Shaping a nanobody against prefoldin subunit beta

The target is prefoldin subunit beta from a Candidatus Helarchaeota archaeon: MAKISPQMQQNLIQLQQLQQKMEILVTQRLQLDRELKETERALAELEPLDANALVYKTIGAILVKANRDKVKEELNDRKETLDMRIKTIMRQEERAKNDLEEKRKVVQAALQQSQVGGMGGGFPGPM

The starting nanobody is: QVQLQESGGGLVQPGGSLRLSCAASGTIIGNTDMGWYRQAPGKERELVASIHNGGDPDYAESVEGRFTISRDNVKNTLYLQMNSLKPEDTAMYYCRDLITHSWGQGTQVTVSS

The two are predicted to dock like this:
Amino acid sequence: MAKISPQMQQNLIQLQQLQQKMEILVTQRLQLDRELKETERALAELEPLDANALVYKTIGAILVKANRDKVKEELNDRKETLDMRIKTIMRQEERAKNDLEEKRKVVQAALQQSQVGGMGGGFPGPM
Amino acid sequence: QVQLQESGGGLVQPGGSLRLSCAASGTIIGNTDMGWYRQAPGKERELVASIHNGGDPDYAESVEGRFTISRDNVKNTLYLQMNSLKPEDTAMYYCRDLITHSWGQGTQVTVSS
């Protein structure tokens, strides 16, 4: 087996780390997207209700009666927080994607140079 | 009951820096989600930075790269380091416990020549 240079080993490790970082970011964003969708759905259900409508919210394992307008305010606050978190992760995803593309080009170029030099190394096909 | 007290606001020139502090009692800052909001004259409050338990900080795009939210769990204090300040950063700044929805009283930041 051909030995990989120390620099190539570092590049491959960094490539794997970038791929793992990207997977984590996408997973986190998808979870927050689900929470945002649930929050938006709850807001839509609250919108046609009047201020004295019977509304409950969950606190841990129990349901507690709540004021409709206060719950709407809290859900709008939650939505704002989720929006900012998702946008922050999306910017991190874009940076990670660009870093991944850059590292792949470095690895690919180094492999091509190794193959050109290595292919001449005494094992040509039948002459 | 949660009590939050902001400090560190003031008047600075454009390009200057300020560090806001939010001292907390009745909550453990390290165990909750915290945020900084601002309200400019005639505008609604807006969330500019947040930090959640176990996660990286999140920022509004308008302040990303210039503001840094952090916390000191020993002092139970939340911070907002504001660098490269602009006149549009002029606002009353509030810290908030995002789980209990508790607000601080606010500290004024004014960026003007």

The site is a helical stretch of the target, with acidic E73, E74, D77 and E80 toward one end, T81 and M84 in the middle, and R85, T88 and R91 beyond. Residues are numbered sequentially along each chain, without an antibody numbering scheme. All structures here are modeled, so every effect on binding is a prediction rather than a measurement. Each trial is compared with the parent sequence, the best design so far, and mutated positions always belong to the binder.

1. What happens with S to I at position 50, H to Q at position 52 and R to S at position 96? The variant is predicted to bind far worse, and the parent sequence stays. In the parent, CDR2's H52 rests on target R85, S50 grazes M84, and CDR3's R96 forms a salt bridge with D77. Serine cannot supply that charge, a plausible cost, but the model finds no reliable placement to examine.

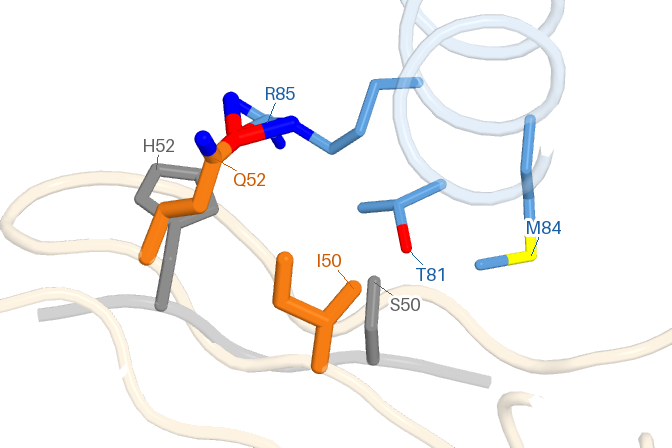
H to Q at position 52 and S to I at position 50 appear near target T81, M84 and R85, with old side chains gray, new ones orange and target residues blue. Only one of the repeated predictions is pictured each time, with dashes for its possible hydrogen bonds; the text follows the consensus of the predictions, so the two can differ.

2. How about S to T at position 50 with D to A at position 58? This pair is predicted to improve binding greatly and gives the new parent sequence. Threonine's extra methyl group brings firmer contact with target M84. Alanine gives up a salt bridge to R85 but lies against M84 as well as R85 and T88. Close nonpolar packing around the methionine seems to outweigh the charge pair, though the two mutations share the credit.

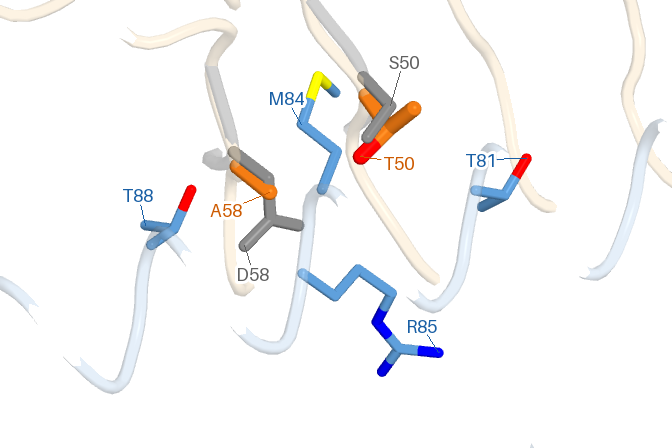
D to A at position 58 and S to T at position 50 are shown with target M84, R85 and T88.

3. What follows from N to L at position 31, H to N at position 52 and H to L at position 101? We get a much poorer predicted binder, which is dropped. Position 31, in CDR1, makes no lasting contact either way, and position 101 still meets target E74. N52 lacks the histidine's hydrogen bond to R85, and binder T50 leaves M84. The trouble may therefore lie in CDR2, although its D56 gains a backbone hydrogen bond with R85.

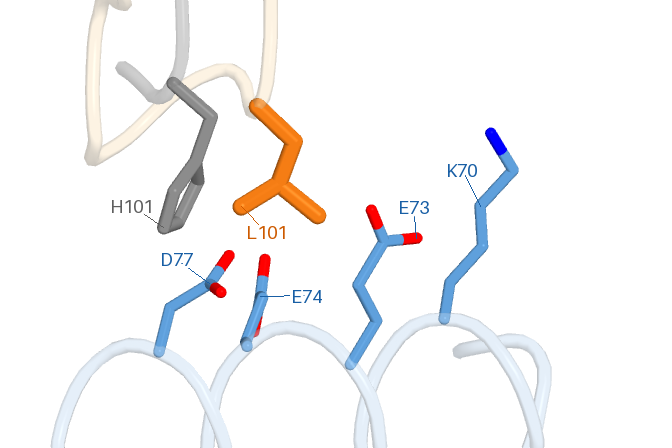
H to L at position 101 is shown beside target K70, E73, E74 and D77.

4. Suppose we make I to N at position 28, T to S at position 50, H to F at position 52 and A to D at position 58? Predicted binding is far worse, so none is kept. These mutations undo the previous gain and remove H52's hydrogen bond to target R85, while I28 had no stable contact to lose. No convincing complex emerges.

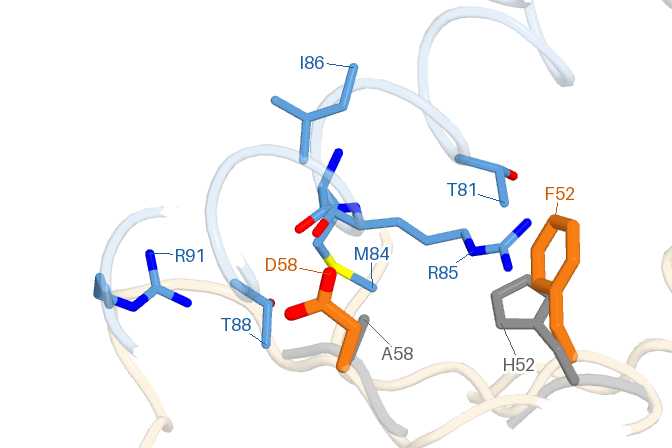
A to D at position 58 and H to F at position 52 are overlaid on the parent's pose near target M84, R85 and T88.

5. Where do T to V at position 50, L to F at position 98 and H to F at position 101 lead? They are predicted to impair binding and are discarded. Both CDR3 phenylalanines reach target D77, and F98 presses on T81. Binder Y37 gains a hydrogen bond to E80, and R96 a salt bridge to E73. V50, however, only skims M84. With so much gained, the contacts do not readily explain the decline.

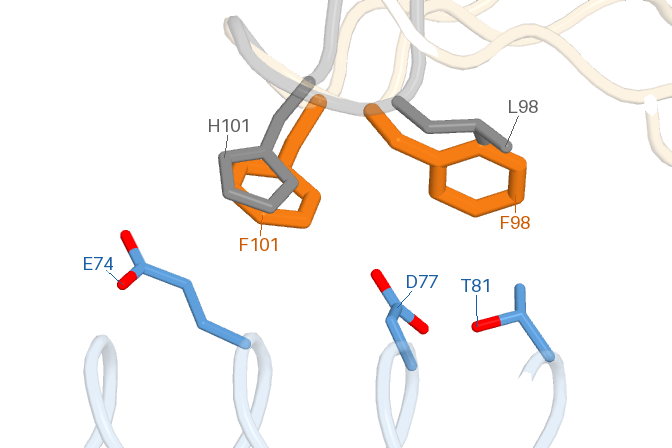
H to F at position 101 and L to F at position 98 are shown with target E74, D77 and T81.

6. What of P to L at position 57, A to W at position 58 and Y to G at position 59? The design is predicted to bind much worse, with no dependable docking, and the parent stands. A58 sits against target M84, R85 and T88, where tryptophan probably lacks room. Glycine may also loosen position 59, which makes backbone hydrogen bonds with T88 and R91.

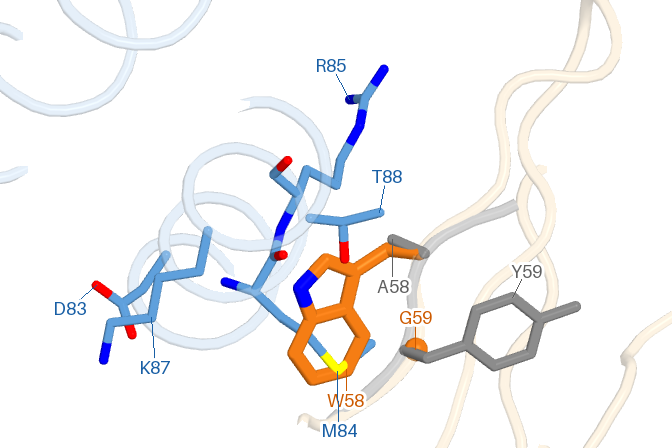
A to W at position 58 and Y to G at position 59 are superimposed on the parent's pose near target M84, R85 and T88.

7. Now what about D to E at position 33, P to A at position 57, Y to W at position 59 and L to Y at position 98? This is a better predicted binder and becomes the parent sequence. The longer E33 reaches target R78 for a salt bridge. W59 keeps the backbone hydrogen bonds and adds packing on T88, which A57, like the proline, only brushes. Y98 covers D77 and T81, where leucine hardly met T81. Binder Y37 engages E80 and R96 pairs with E73, though T50 eases off M84. The broad rings plausibly help by covering more helix, but no mutation is tested alone.

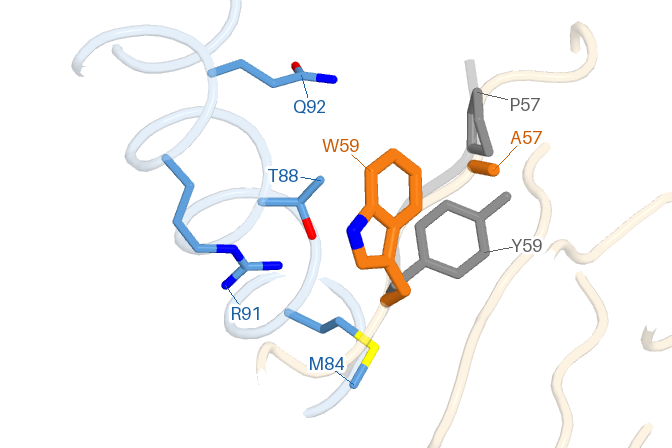
Y to W at position 59 and P to A at position 57 are shown with target M84, T88, R91 and Q92.

8. How do E to Q at position 33 and W to N at position 59 fare? The variant is predicted to bind worse and is set aside. Neutral Q33 trades the salt bridge with target R78 for contact with T81. N59 retains the backbone hydrogen bonds, which need no particular side chain, but loses the packing on T88. Either loss could matter.

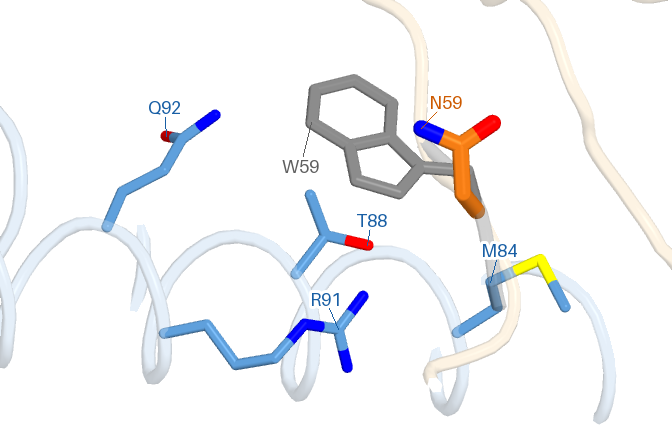
W to N at position 59 is shown near target T88 and R91.

9. And T to I at position 50 with W to H at position 59? Together they are predicted to impair binding severely, leaving the parent in place. I50 presses on target T81 and R85, whereas threonine touched T81 and M84 lightly. H59 keeps the backbone bonds but no longer covers T88. The smaller ring may be the cost, or isoleucine may crowd the interface.

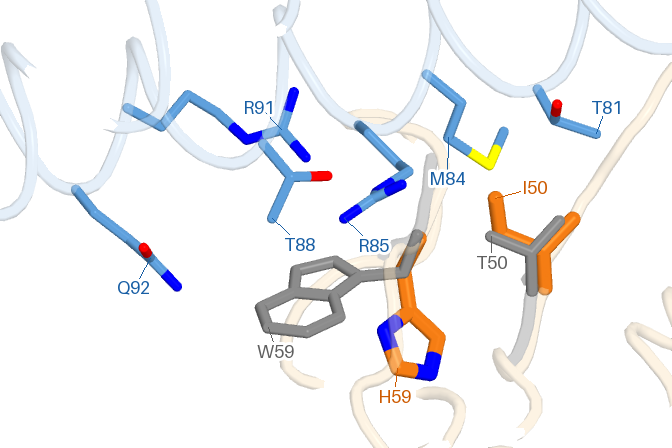
W to H at position 59 and T to I at position 50 are shown with target T81, R85 and T88.

10. What comes of H to W at position 52, A to T at position 58, W to Y at position 59 and H to K at position 101? The result is a far poorer predicted binder, with no settled placement, and is not kept. H101 had been hydrogen bonding to target E74 and D77. Since tyrosine served at position 59 earlier, suspicion falls more on that histidine's loss or on added bulk beside R85.

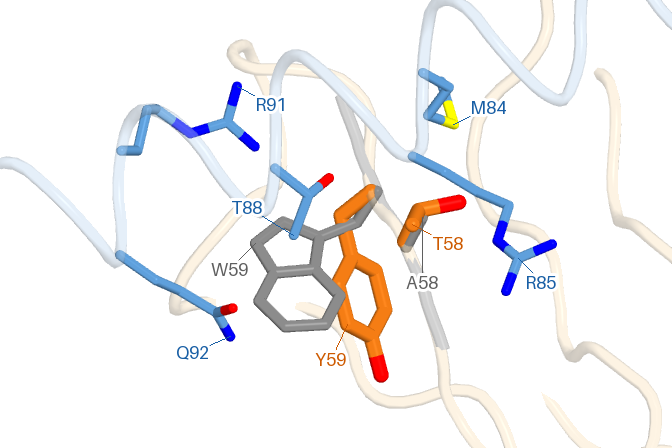
W to Y at position 59 and A to T at position 58 are laid onto the parent's pose near target M84, R85 and T88.

11. What if we make I to V at position 29, N to V at position 31 and H to L at position 101? The design is predicted to bind better and takes over as the parent sequence. Neither CDR1 position has a stable contact before or after. L101 exchanges hydrogen bonds for packing along target K70, E73 and E74, presumably on their hydrocarbon stems. Binder H52 now meets T81, and D56 forms a salt bridge with R85. The same leucine accompanied a loss in trial 3, so its surroundings appear to matter.

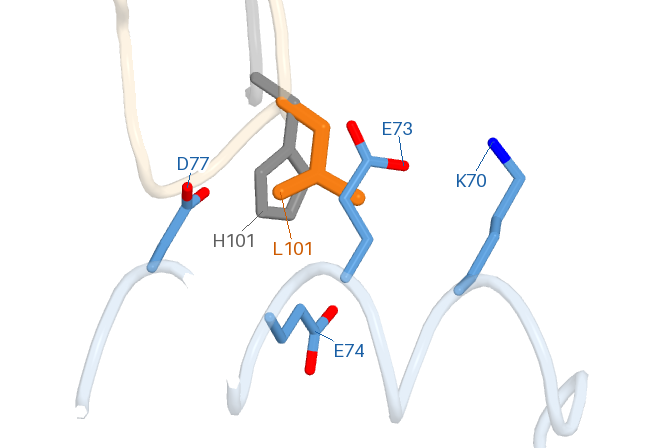
H to L at position 101 is drawn alongside target K70, E73, E74 and D77.

12. What do T to S at position 50, H to F at position 52, Y to L at position 98 and L to I at position 101 do? They are predicted to impair binding sharply and are dropped. S50 loses its packing on target T81, L98 loses D77, and I101 loses K70, while F52 keeps the histidine's partners. Packing thinned in several places probably outweighs the salt bridge that binder E33 regains with R78.

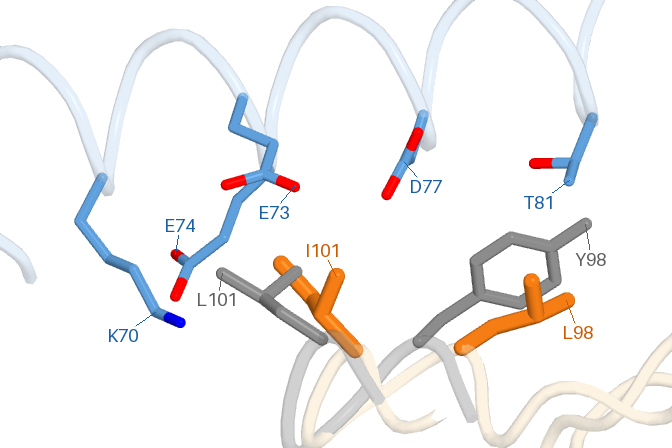
L to I at position 101 and Y to L at position 98 are shown with target K70, E74, D77 and T81.

13. How does the target receive H to D at position 52 and L to K at position 101? The variant is a poorer predicted binder, so the parent remains. The charges look complementary, yet neither forms a salt bridge. D52 leaves target T81 and scarcely reaches R85, while K101 keeps E73 and E74 but loses K70. Binder D56 also exchanges its salt bridge with R85 for a backbone hydrogen bond.

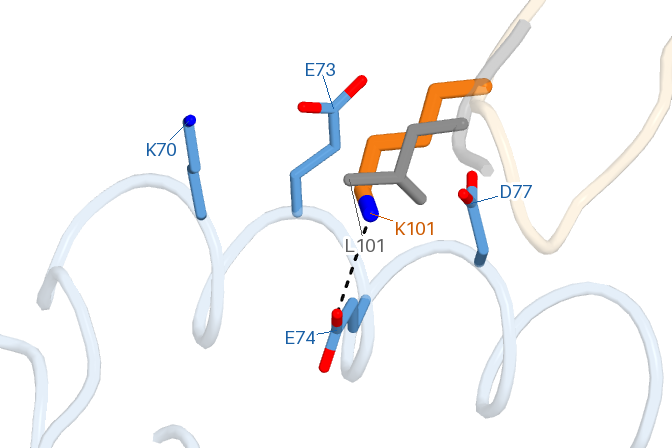
L to K at position 101 is shown near target K70, E73 and E74.

14. Where are we after H to Q at position 52, A to H at position 57, A to M at position 58 and L to N at position 101? Predicted binding is much worse, and the set is discarded. Methionine may overfill the space beside target M84 and R85, and asparagine offers less nonpolar surface to K70, E73 and E74. Without a trustworthy complex, these remain guesses.

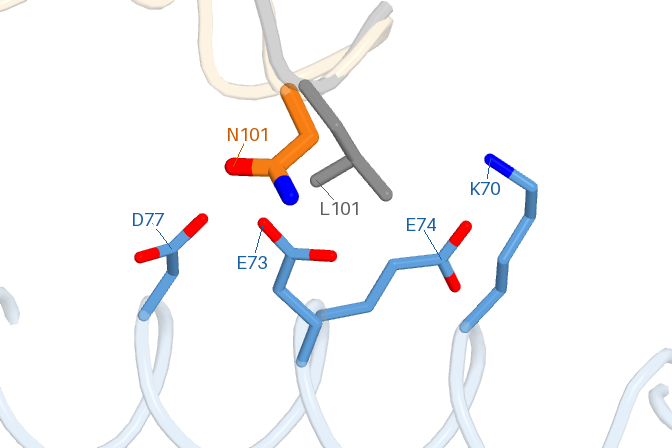
L to N at position 101 is overlaid on the parent's pose beside target K70, E73 and E74.

15. What about T to E at position 50, R to Y at position 96 and L to I at position 101? This variant is predicted to bind far worse and is not carried forward. Its placement is uncertain, but tyrosine cannot replace R96's salt bridges to target E73 and D77. Glutamate also puts a charge where T50 lay against T81, which may be costly to bury.

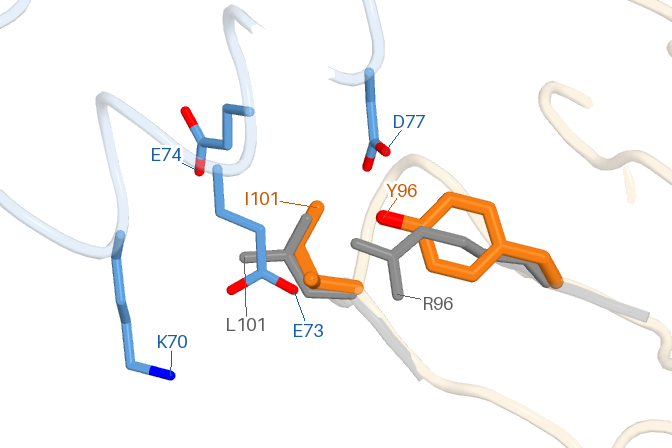
L to I at position 101 and R to Y at position 96 are superimposed on the parent's pose near target E73, E74 and D77.

16. What results from W to S at position 59, R to Y at position 96, Y to K at position 98 and L to Y at position 101? The design is a much poorer predicted binder, and the parent holds. Y96 only grazes target D77, S59 loses the packing on T88, and Y101 retains just E74. Binder Y37 shifts from E80 to D77. K98 adds a salt bridge to D77 and a hydrogen bond to T81, apparently too little compensation.

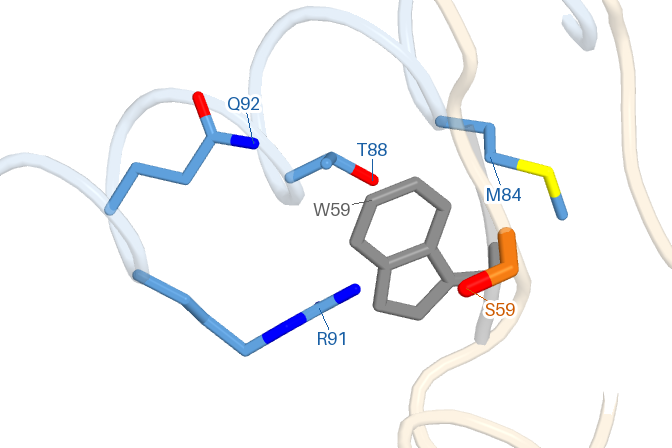
W to S at position 59 is shown near target T88 and R91.

17. How do D to L at position 56 and L to E at position 101 turn out? They are predicted to impair binding and are left behind. L56 still contacts target R85 but cannot form the salt bridge. E101 pairs with K70, yet sits close to E73, E74 and D77, whose like charges probably repel it.

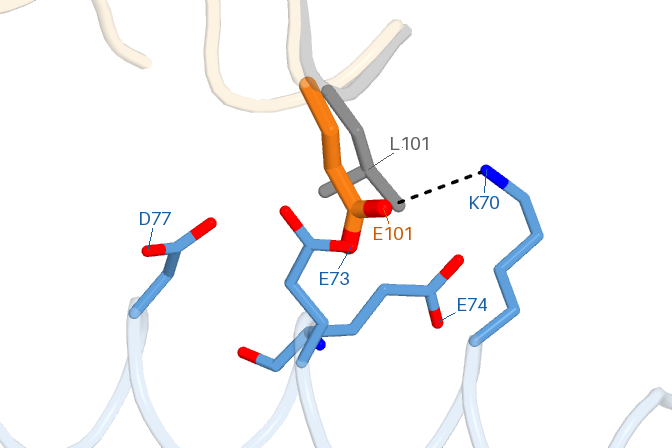
L to E at position 101 is shown among target K70, E73, E74 and D77.

18. What follows A to L at position 58, R to T at position 96 and Y to V at position 98? The variant is predicted to bind far worse, with no reliable docking, and the parent is retained. It puts bulk beside target M84 and R85, removes the charge that paired with E73 and D77, and takes away the ring over D77 and T81. Any of these could be responsible.

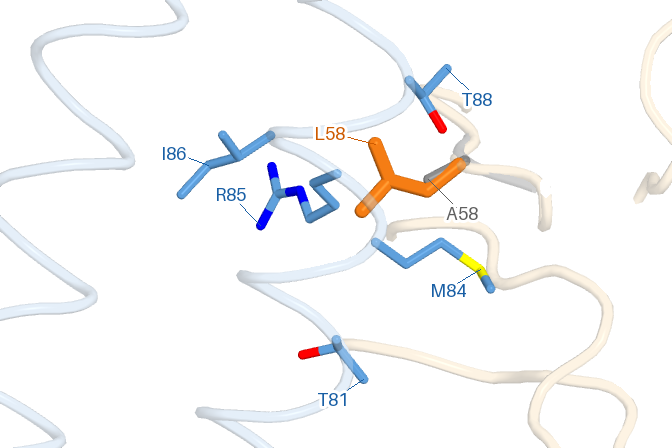
A to L at position 58 is laid onto the parent's pose near target M84, R85 and T88.

The best design comes from trial 11 and carries the mutations of trials 2, 7 and 11. It has a confidently modeled interface and is predicted to bind far better than the starting nanobody: QVQLQESGGGLVQPGGSLRLSCAASGTIVGVTEMGWYRQAPGKERELVATIHNGGDAAWAESVEGRFTISRDNVKNTLYLQMNSLKPEDTAMYYCRDYITLSWGQGTQVTVSS

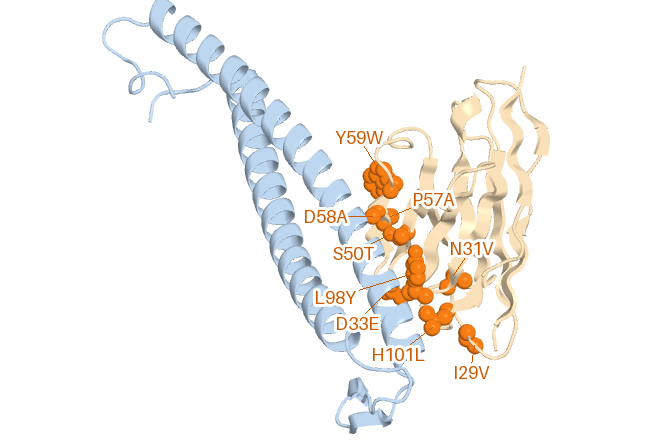
The final complex shows the target in pale blue and the binder in pale orange, with side chains that differ from the start as orange spheres.

So what does this target want? Because mutations came in groups, the preferences are inferences. At the acidic end, the predictions favor R96 paired with target E73 and D77, tyrosine at position 98 over D77 and T81, and leucine at position 101 along K70, E73 and E74. In the middle, they favor a compact T50 and H52 against T81, with A58 tucked beside M84 and R85 and binder D56 pairing with R85. Toward the basic end, they favor tryptophan at position 59, which covers T88 while making backbone hydrogen bonds with T88 and R91. The framework contributes too: Y37 hydrogen bonds to target E80, L47 lies on E80, T81 and M84, E61 rests on R91, and E64 pairs with R91 and R95.

The predictions argue against replacing R96 or H52, enlarging position 58, shrinking the rings at positions 59 and 98, or placing a charge at position 50 or 101.